# Minibinder variants against a Terrabacteria group protein-tyrosine-phosphatase

The target was a protein-tyrosine-phosphatase from the Terrabacteria group.

Target sequence: MTQKTKDKVNILFVCHGNICRSPMAEFVMKHLVREAGLANHIRVASKALHTDEIGSDTHHGTRAVLDAHTIPYEKRSAALMTRADYDTYDIIIGMDEENMRDLARLTGGDPKGKVHRLLSYIGENRDVADPWYTGNFDVTYRDVDAGCRALLAELGKS

Starting binder sequence: QSFIEAFKDHFLRLVKKKGIKLTEMAVDSMVKDLKDKAKKKGIKVTDKDLKKYRKDLLKDMKRMNQ

Backbone model:
């Protein structure tokens, strides 16, 4: 009989297509986690809730804002979140109300209480705007950065 | 040219479905997205094509925002 001991907190960011907001959050959070010396304890990934962009790399606007803030990133492909991911990840973060509705459907109502909207970590009941539609990646970055810093601070309380 | 029209139609369909008011900032971002996706697919899109696409998309924006 084999016992498995979990030694990391696994965080999943999601958005509609996994090219703008959730990869931005992934790379911002990875950077913050590394700077805090927590890379061996916190694992970060991102996935899509819809199939529109599967296989695509990170959006040019997201790459531009990460460059502007000297945040490292790497080539990756948009991938669809599955029910198995609900078991794999400890914290699952949506960007907007559409994401939250999709997550409720996918997870059967989030029975383990893992699903949160990013800006709830700064105490705000609002969405991270989708820059695919707005063209404003700077505003989205500021919200993503604030949310990720608050999430990291919350994790440090334990 | 059919790639450009298909790309525009796809974007505008999604904008209409979401009920989002378009801005010039969004148009400019979408012009760059077209250029990048055309390059990835090996499709030649000239500066003249991009200029026309932007002009057409701004016209559509004004119509849809009314």
């Amino acid at each position: 009989m084999t016992q498995k001991t979990k030694d990391k907190v696994n965080i999943l960011f999601v958005c509609h297509g996994n090219i703008c907001r959730s990869p931005m959050a992934e790379f911002v959070m990875k950077h913050l986690v590394r700077e805090a010396g927590l890379a061996n304890h916190i694992r970060v990934a991102s996935k899509a809730l819809h199939t529109d962009e599967i296989g695509s790399d990170t959006h040019h606007g997201t790459r531009a804002v990460l460059d502007a803030h000297t945040i490292p990133y790497e080539k990756r492909s948009a991938a669809l979140m599955t029910r198995a991911d609900y078991d794999t990840y400890d914290i699952i973060i949506g960007m907007d109300e559409e994401n939250m509705r999709d997550l409720a459907r996918l997870t059967g109502g989030d029975p383990k209480g893992k699903v949160h909207r990013l800006l709830s970590y700064i105490g705000e009941n609002r969405d991270v705007a989708d820059p695919w539609y707005t063209g404003n990646f700077d505003v989205t970055y500021r919200d993503v950065d604030a949310g990720c810093r608050a999430l990291l601070a919350e994790l440090g309380k334990s | 040219q059919s790639f450009i029209e298909a790309f525009k139609d796809h974007f505008l369909r999604l904008v209409k479905k979401k009920g989002i008011k378009l801005t010039e900032m969004a148009v400019d971002s979408m012009v760059k997205d077209l250029k990048d996706k055309a390059k990835k697919k090996g499709i030649k899109v000239t500066d003249k094509d991009l200029k026309k696409y932007r002009k057409d998309l701004l016209k559509d924006m004004k119509r849809m925002n009314q």

All structures and outcomes described here were computed rather than measured, and real binding may differ from these predictions.

## 1. Leu14Glu and Asp33Asn

The starting binder, serving as the first template, received two replacements. Its Leu14, in helix 1, had rested against target Trp132 and Tyr133, while Asp33, in helix 2, had only grazed target His59, His60 and Trp132.

Predicted affinity rose sharply, and this design became the template. Asn33 packed against Trp132 and hydrogen-bonded to its backbone and to His59, while Glu14 touched only Tyr133. Binder Phe7, Ile20 and Lys40 gained contacts with target Trp132, Thr134 and Ser56, respectively, whereas binder Phe11 left Trp132 and Val15 left Tyr133. An amide can donate hydrogen bonds where a carboxylate cannot, which may have helped, but neither replacement was tested alone.

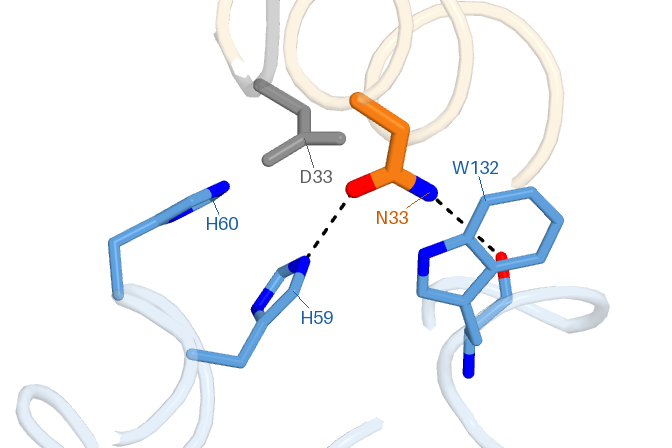
Asp33Asn is shown with the old side chain in gray, the new one in orange, and target His59, His60 and Trp132 in blue. In every panel, a dashed line is a polar contact in that particular model; the text goes by what most predictions agree on, which may be fewer bonds.

## 2. Ser29Thr

Threonine replaced binder Ser29, a helix 2 residue that had made only glancing contact with target Pro131, Trp132, Gly135 and Phe137.

The design was predicted to bind far better and was carried forward as the template. Thr29 settled against Gly135. Glycine leaves its backbone accessible, and the added methyl group probably filled space there that serine had left open.

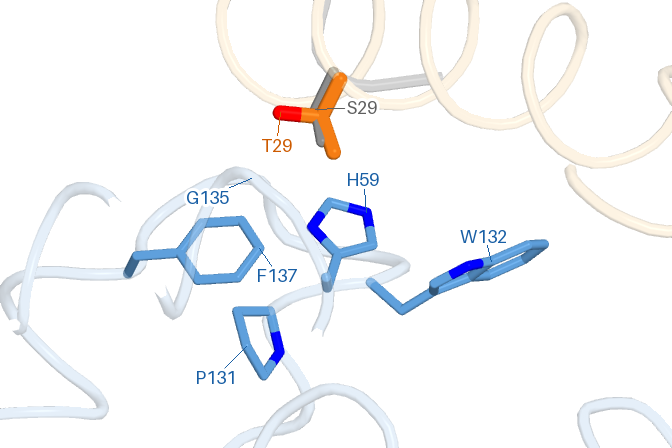
Ser29Thr is shown with target His59, Pro131, Trp132, Gly135 and Phe137.

## 3. Lys18Glu

This replacement reversed the charge of binder Lys18, in helix 1, which had formed a salt bridge with target Glu98 and lain against Tyr133.

The change was predicted to destabilize the complex severely, and the template kept its lysine. No reliable binding arrangement emerged, so new contacts could not be assigned. The likely cause was the exchange of an attractive charge pair for repulsion from Glu98.

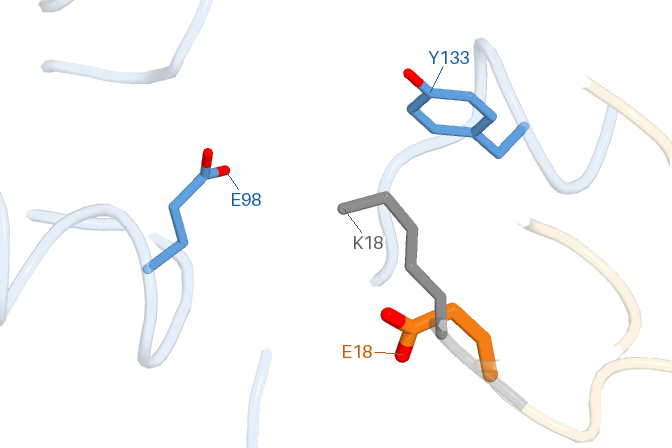
Lys18Glu is shown with target Glu98 and Tyr133.

## 4. Lys37Tyr

Binder Lys37, in helix 2, had made a salt bridge with Glu53 in a target loop. Here it became tyrosine.

Predicted affinity fell, leaving the template unchanged. Tyr37 merely brushed target Asp52 and Glu53. A neutral aromatic ring presumably offered these acidic residues too little to make up for the missing positive charge.

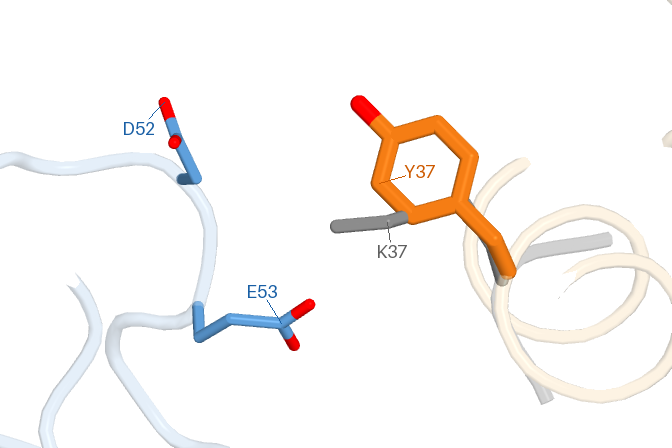
Lys37Tyr is shown with target Asp52 and Glu53.

## 5. Lys37Leu

The same binder lysine, the partner of target Glu53, was next replaced with leucine.

This design was predicted to bind far worse than the template and was set aside. Leu37 found no consistent contact with the target. Being shorter than lysine and wholly nonpolar, its side chain probably had neither the reach nor the chemistry for the acidic loop.

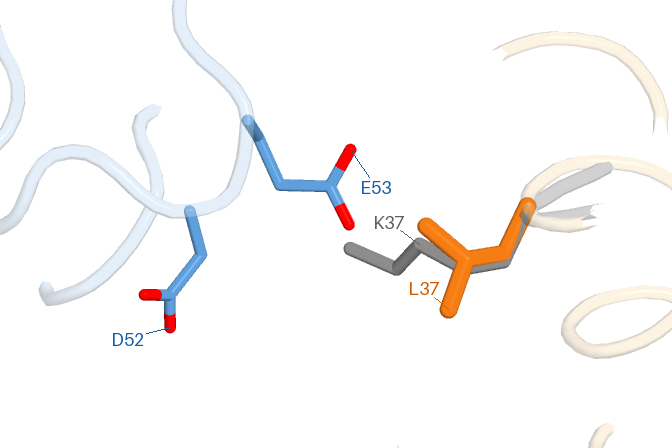
Lys37Leu is shown with target Asp52 and Glu53.

## 6. Met25Gln and Thr29Asn

Two amides were introduced into binder helix 2. Met25 had lain across target Gly135 and Asn136, and Thr29 had also touched Gly135.

Together the replacements were expected to reduce affinity greatly, and neither was kept. Both new residues still packed against Gly135. Gln25 also hydrogen-bonded to its backbone, and Asn29 to the backbone of target Pro131 and Trp132. The added bonds did not explain the loss, although they may have failed to repay the cost of stripping water from the amides. This design alone could not show which replacement was responsible.

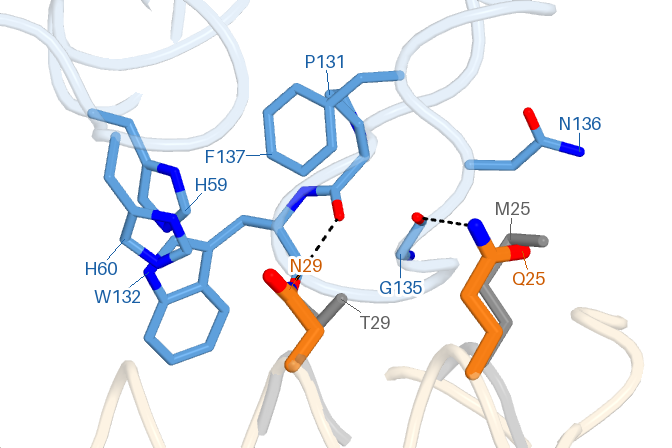
Thr29Asn and Met25Gln are shown with target residues including Pro131, Trp132, Gly135 and Asn136.

## 7. Asn33Tyr

Tyrosine took the place of binder Asn33, which had packed against target Trp132 and hydrogen-bonded to its backbone and to His59.

A large drop in predicted affinity followed, so Asn33 stayed. Tyr33 leaned on His59 and Trp132 and hydrogen-bonded to target Glu53 instead. Binder Phe11 regained Trp132, but Ile20 lost target Thr134, and binder Lys40 lost its hydrogen bonds to target Ser56 and the Ile54 backbone. The bulky ring seemed to have shifted the interface while giving up the bonds that the compact amide had supplied.

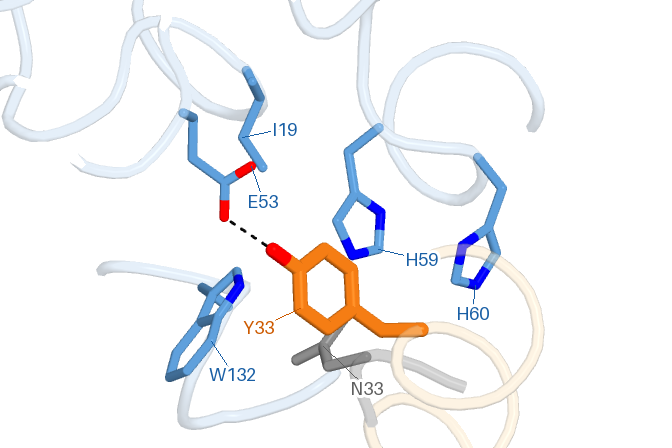
Asn33Tyr is shown with target Ile19, Glu53, His59, His60 and Trp132.

## 8. Met25Gln and Lys32Leu

Met25Gln returned, now paired with Lys32Leu in the same helix. In the template, Met25 had covered target Gly135 and Asn136, and Lys32 had rested on target His60.

Predicted affinity was essentially unchanged, and the template was retained. Gln25 preserved the methionine's packing and added a hydrogen bond to the Gly135 backbone, while Leu32 still met His60. Unless opposing effects cancelled, both positions tolerated a change of chemistry when packing was maintained. That pointed to Thr29Asn as the more likely problem in design 6.

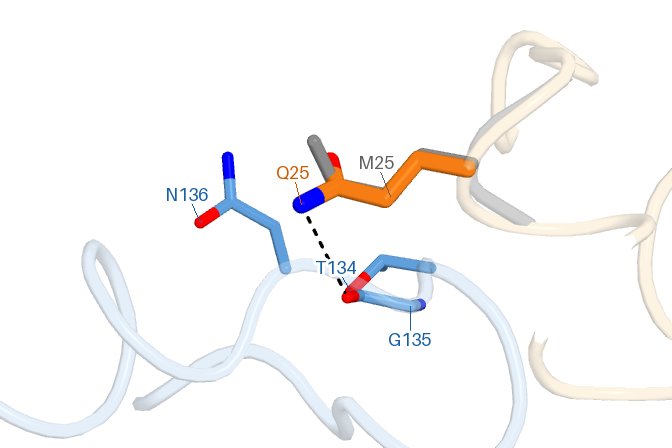
Met25Gln is shown with target Thr134, Gly135 and Asn136.

## 9. Val15Ala

Binder Val15, in helix 1, was shortened to alanine. It had made no persistent contact with the target in the template.

The replacement was predicted to destabilize the complex markedly and was dropped. The binder could no longer be placed with confidence, a result that direct contacts did not explain. Valine may have supported the binder's own packing, holding neighbors such as Glu14 and Lys18 in position.

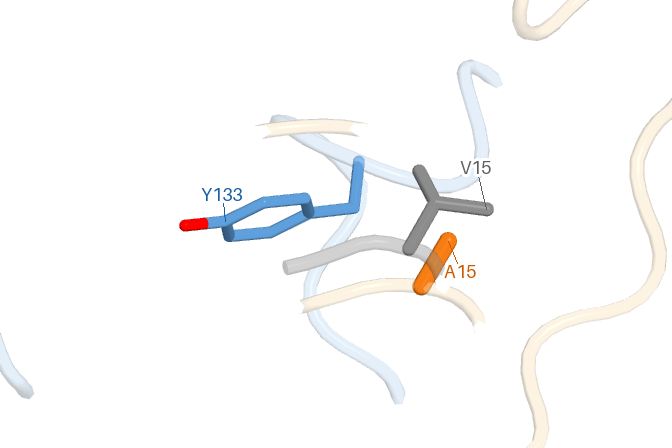
Val15Ala is shown with target Tyr133.

## 10. Phe7Ile

Isoleucine replaced binder Phe7, which had reached from helix 1 to pack against target Trp132.

Predicted affinity fell steeply, and phenylalanine remained in the template. Ile7 had no lasting contact with the target, although binder Lys37 now touched Trp132. Hydrophobic character alone was apparently insufficient, perhaps because the shorter, branched side chain lacked the reach and flat face that suited the tryptophan ring.

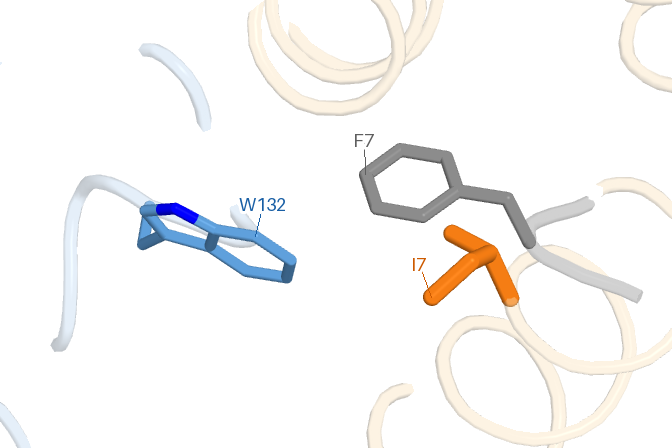
Phe7Ile is shown with target Trp132.

## 11. Lys18Leu and Asp36Glu

This design changed one residue in each of binder helices 1 and 2. Lys18 had paired with target Glu98 and packed against Tyr133, whereas Asp36 had only skimmed target His60.

The combination was predicted to bind much worse and went no further. Leu18 held on to neither of the lysine's partners, and Glu36 remained at the fringe of His60. Loss of the Lys18 interactions was the more plausible cause, in agreement with design 3, though a contribution from Asp36Glu could not be excluded.

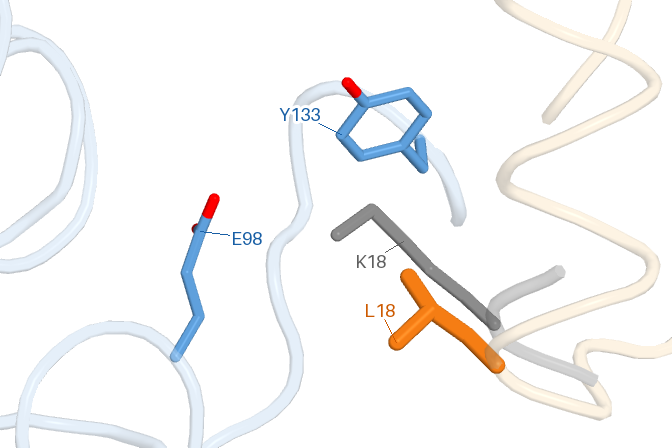
Lys18Leu is shown with target Glu98 and Tyr133.

## 12. Asn33Lys

Binder Asn33, the hydrogen-bonding partner of target His59 and the Trp132 backbone, was replaced with lysine.

This was expected to reduce affinity substantially, so the template stood. The modelled placement was too uncertain to define contacts. As with tyrosine, a larger side chain probably could not reproduce the short amide's bonding geometry, and partly burying a charge may have added to the cost.

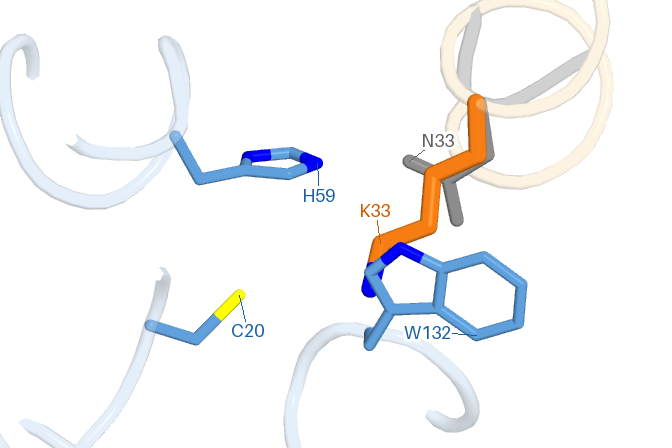
Asn33Lys, laid onto the template's pose, is shown with target Cys20, His59 and Trp132.

## 13. Met30Arg and Lys37Ile

Both replacements lay in binder helix 2, where Met30 had packed against target Trp132 and Lys37 had formed the salt bridge with target Glu53.

The pair was predicted to destabilize the complex strongly and was not adopted. Arg30 and Ile37 each touched Trp132, but the salt bridge disappeared, as did the hydrogen bond from binder Lys40 to the target Ile54 backbone. Removing the charge at position 37 could have accounted for the result, as designs 4 and 5 suggested, so the separate effect of Met30Arg remained unknown.

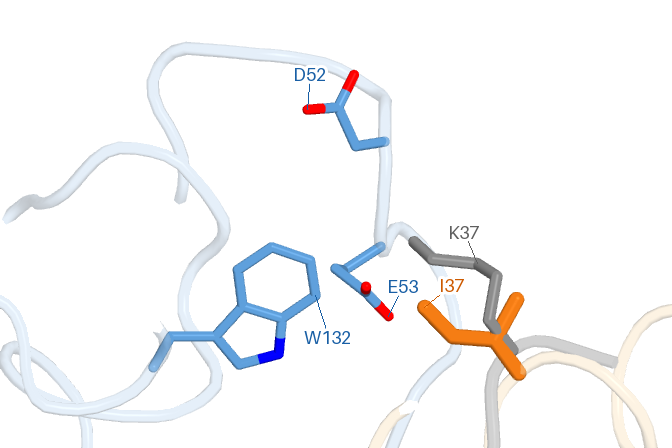
Lys37Ile is shown with target Asp52, Glu53 and Trp132.

## 14. Glu14Lys and Asn33Tyr

A charge reversal at binder Glu14, which had lain against target Tyr133, was combined with tyrosine in place of binder Asn33, which had engaged target His59 and Trp132.

Predicted affinity fell far below that of the template, and both replacements were discarded. No dependable arrangement of the complex was obtained. Because Asn33Tyr had already been very unfavorable alone, the design said little about lysine at position 14, except that it did not rescue the tyrosine.

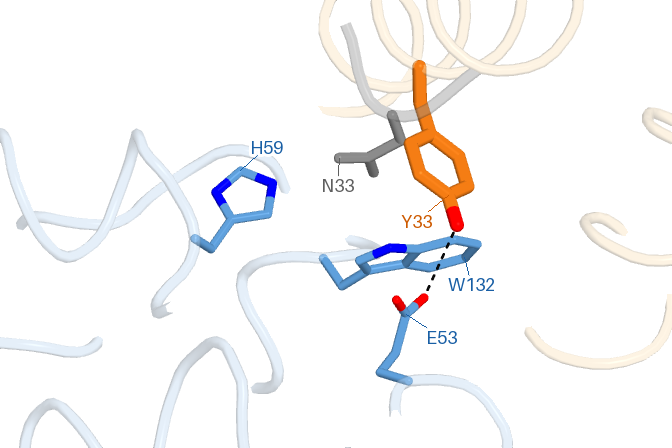
Asn33Tyr is shown with target Glu53, His59 and Trp132.

## 15. Thr29Asn

Binder Thr29, which had sat against target Gly135, became asparagine, this time with Met25 left intact.

The design was predicted to bind far worse, and threonine was kept. The binder's position was uncertain, so the backbone hydrogen bonds of design 6 could not be confirmed. Thr29Asn was thus enough by itself to cause a large predicted loss. With serine also inferior, the site seemed to favor threonine's compact branch and methyl group over either a smaller side chain or a longer polar one.

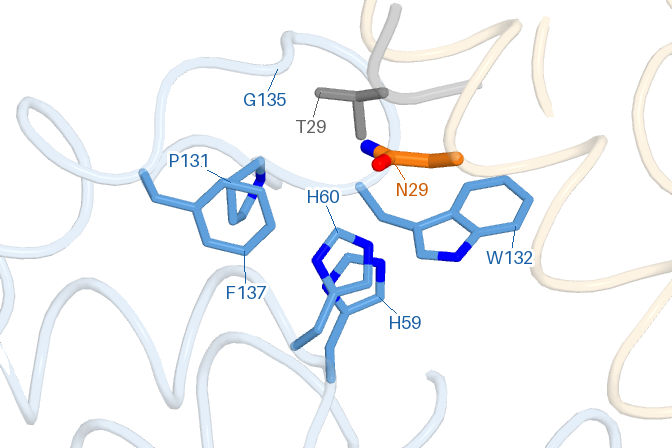
Thr29Asn is shown with target His59, His60, Pro131, Trp132, Gly135 and Phe137.

## 16. Lys37Arg

Arginine replaced binder Lys37, whose contact in the template had been the salt bridge with target Glu53.

The replacement was expected to enhance affinity, and this design became the template. Arg37 maintained the salt bridge. Nearby, binder Lys40 gained packing against Glu53 and gave up its hydrogen bond to target Ser56. Unlike tyrosine, leucine and isoleucine, arginine preserved the positive charge, and its longer reach and broad guanidinium group may have met the carboxylate more favorably than lysine did.

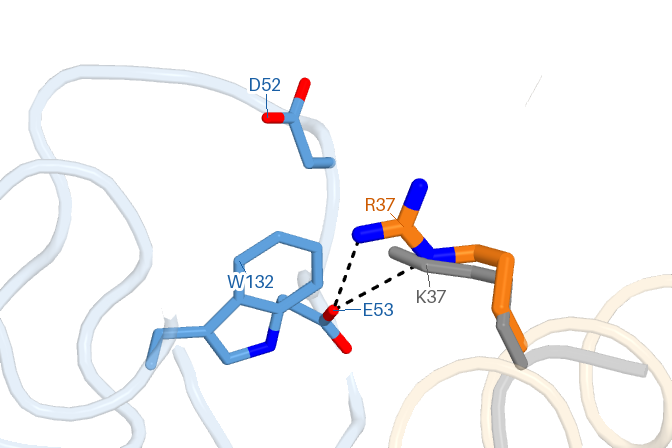
Lys37Arg is shown with target Asp52, Glu53 and Trp132.

## The best design and what the target favored

Design 16 was the best overall, carrying Leu14Glu, Ser29Thr, Asp33Asn and Lys37Arg. It was predicted to bind far better than the starting binder, and its interface was modelled with confidence.

Final binder sequence: QSFIEAFKDHFLREVKKKGIKLTEMAVDTMVKNLKDRAKKKGIKVTDKDLKKYRKDLLKDMKRMNQ

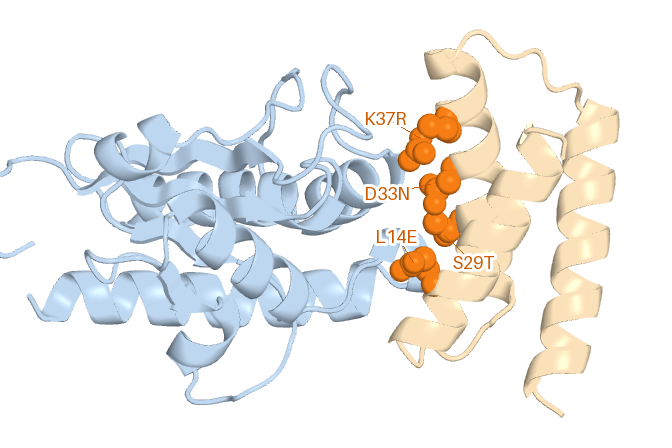
The whole final complex is shown with the target in pale blue, the binder in pale orange, and side chains that differ from the start as orange spheres.

The predictions favored close packing around the target stretch from Trp132 to Asn136. Binder Phe7 and Met30 met Trp132, with an aromatic ring preferred to isoleucine at position 7. Binder Phe11, Glu14, Lys18 and Ile20 surrounded Tyr133, Ile20 and Ala26 covered Thr134, and Met25 lay over Gly135 and Asn136. Two compact binder residues appeared especially hard to replace: threonine at 29, against Gly135, and asparagine at 33, bonded to target His59 and the Trp132 backbone.

Around this patch, the predictions favored positive side chains opposite the target's acids: lysine at binder position 18 for Glu98, and arginine, ahead of lysine, at 37 for Glu53. Binder positions 25 and 32 looked more tolerant, on the evidence of one paired replacement. The results argued against removing the charge at 18 or 37, enlarging residue 29 or 33, or trimming Val15 merely because it lacked a target contact. Extra modelled hydrogen bonds did not by themselves signal higher predicted affinity.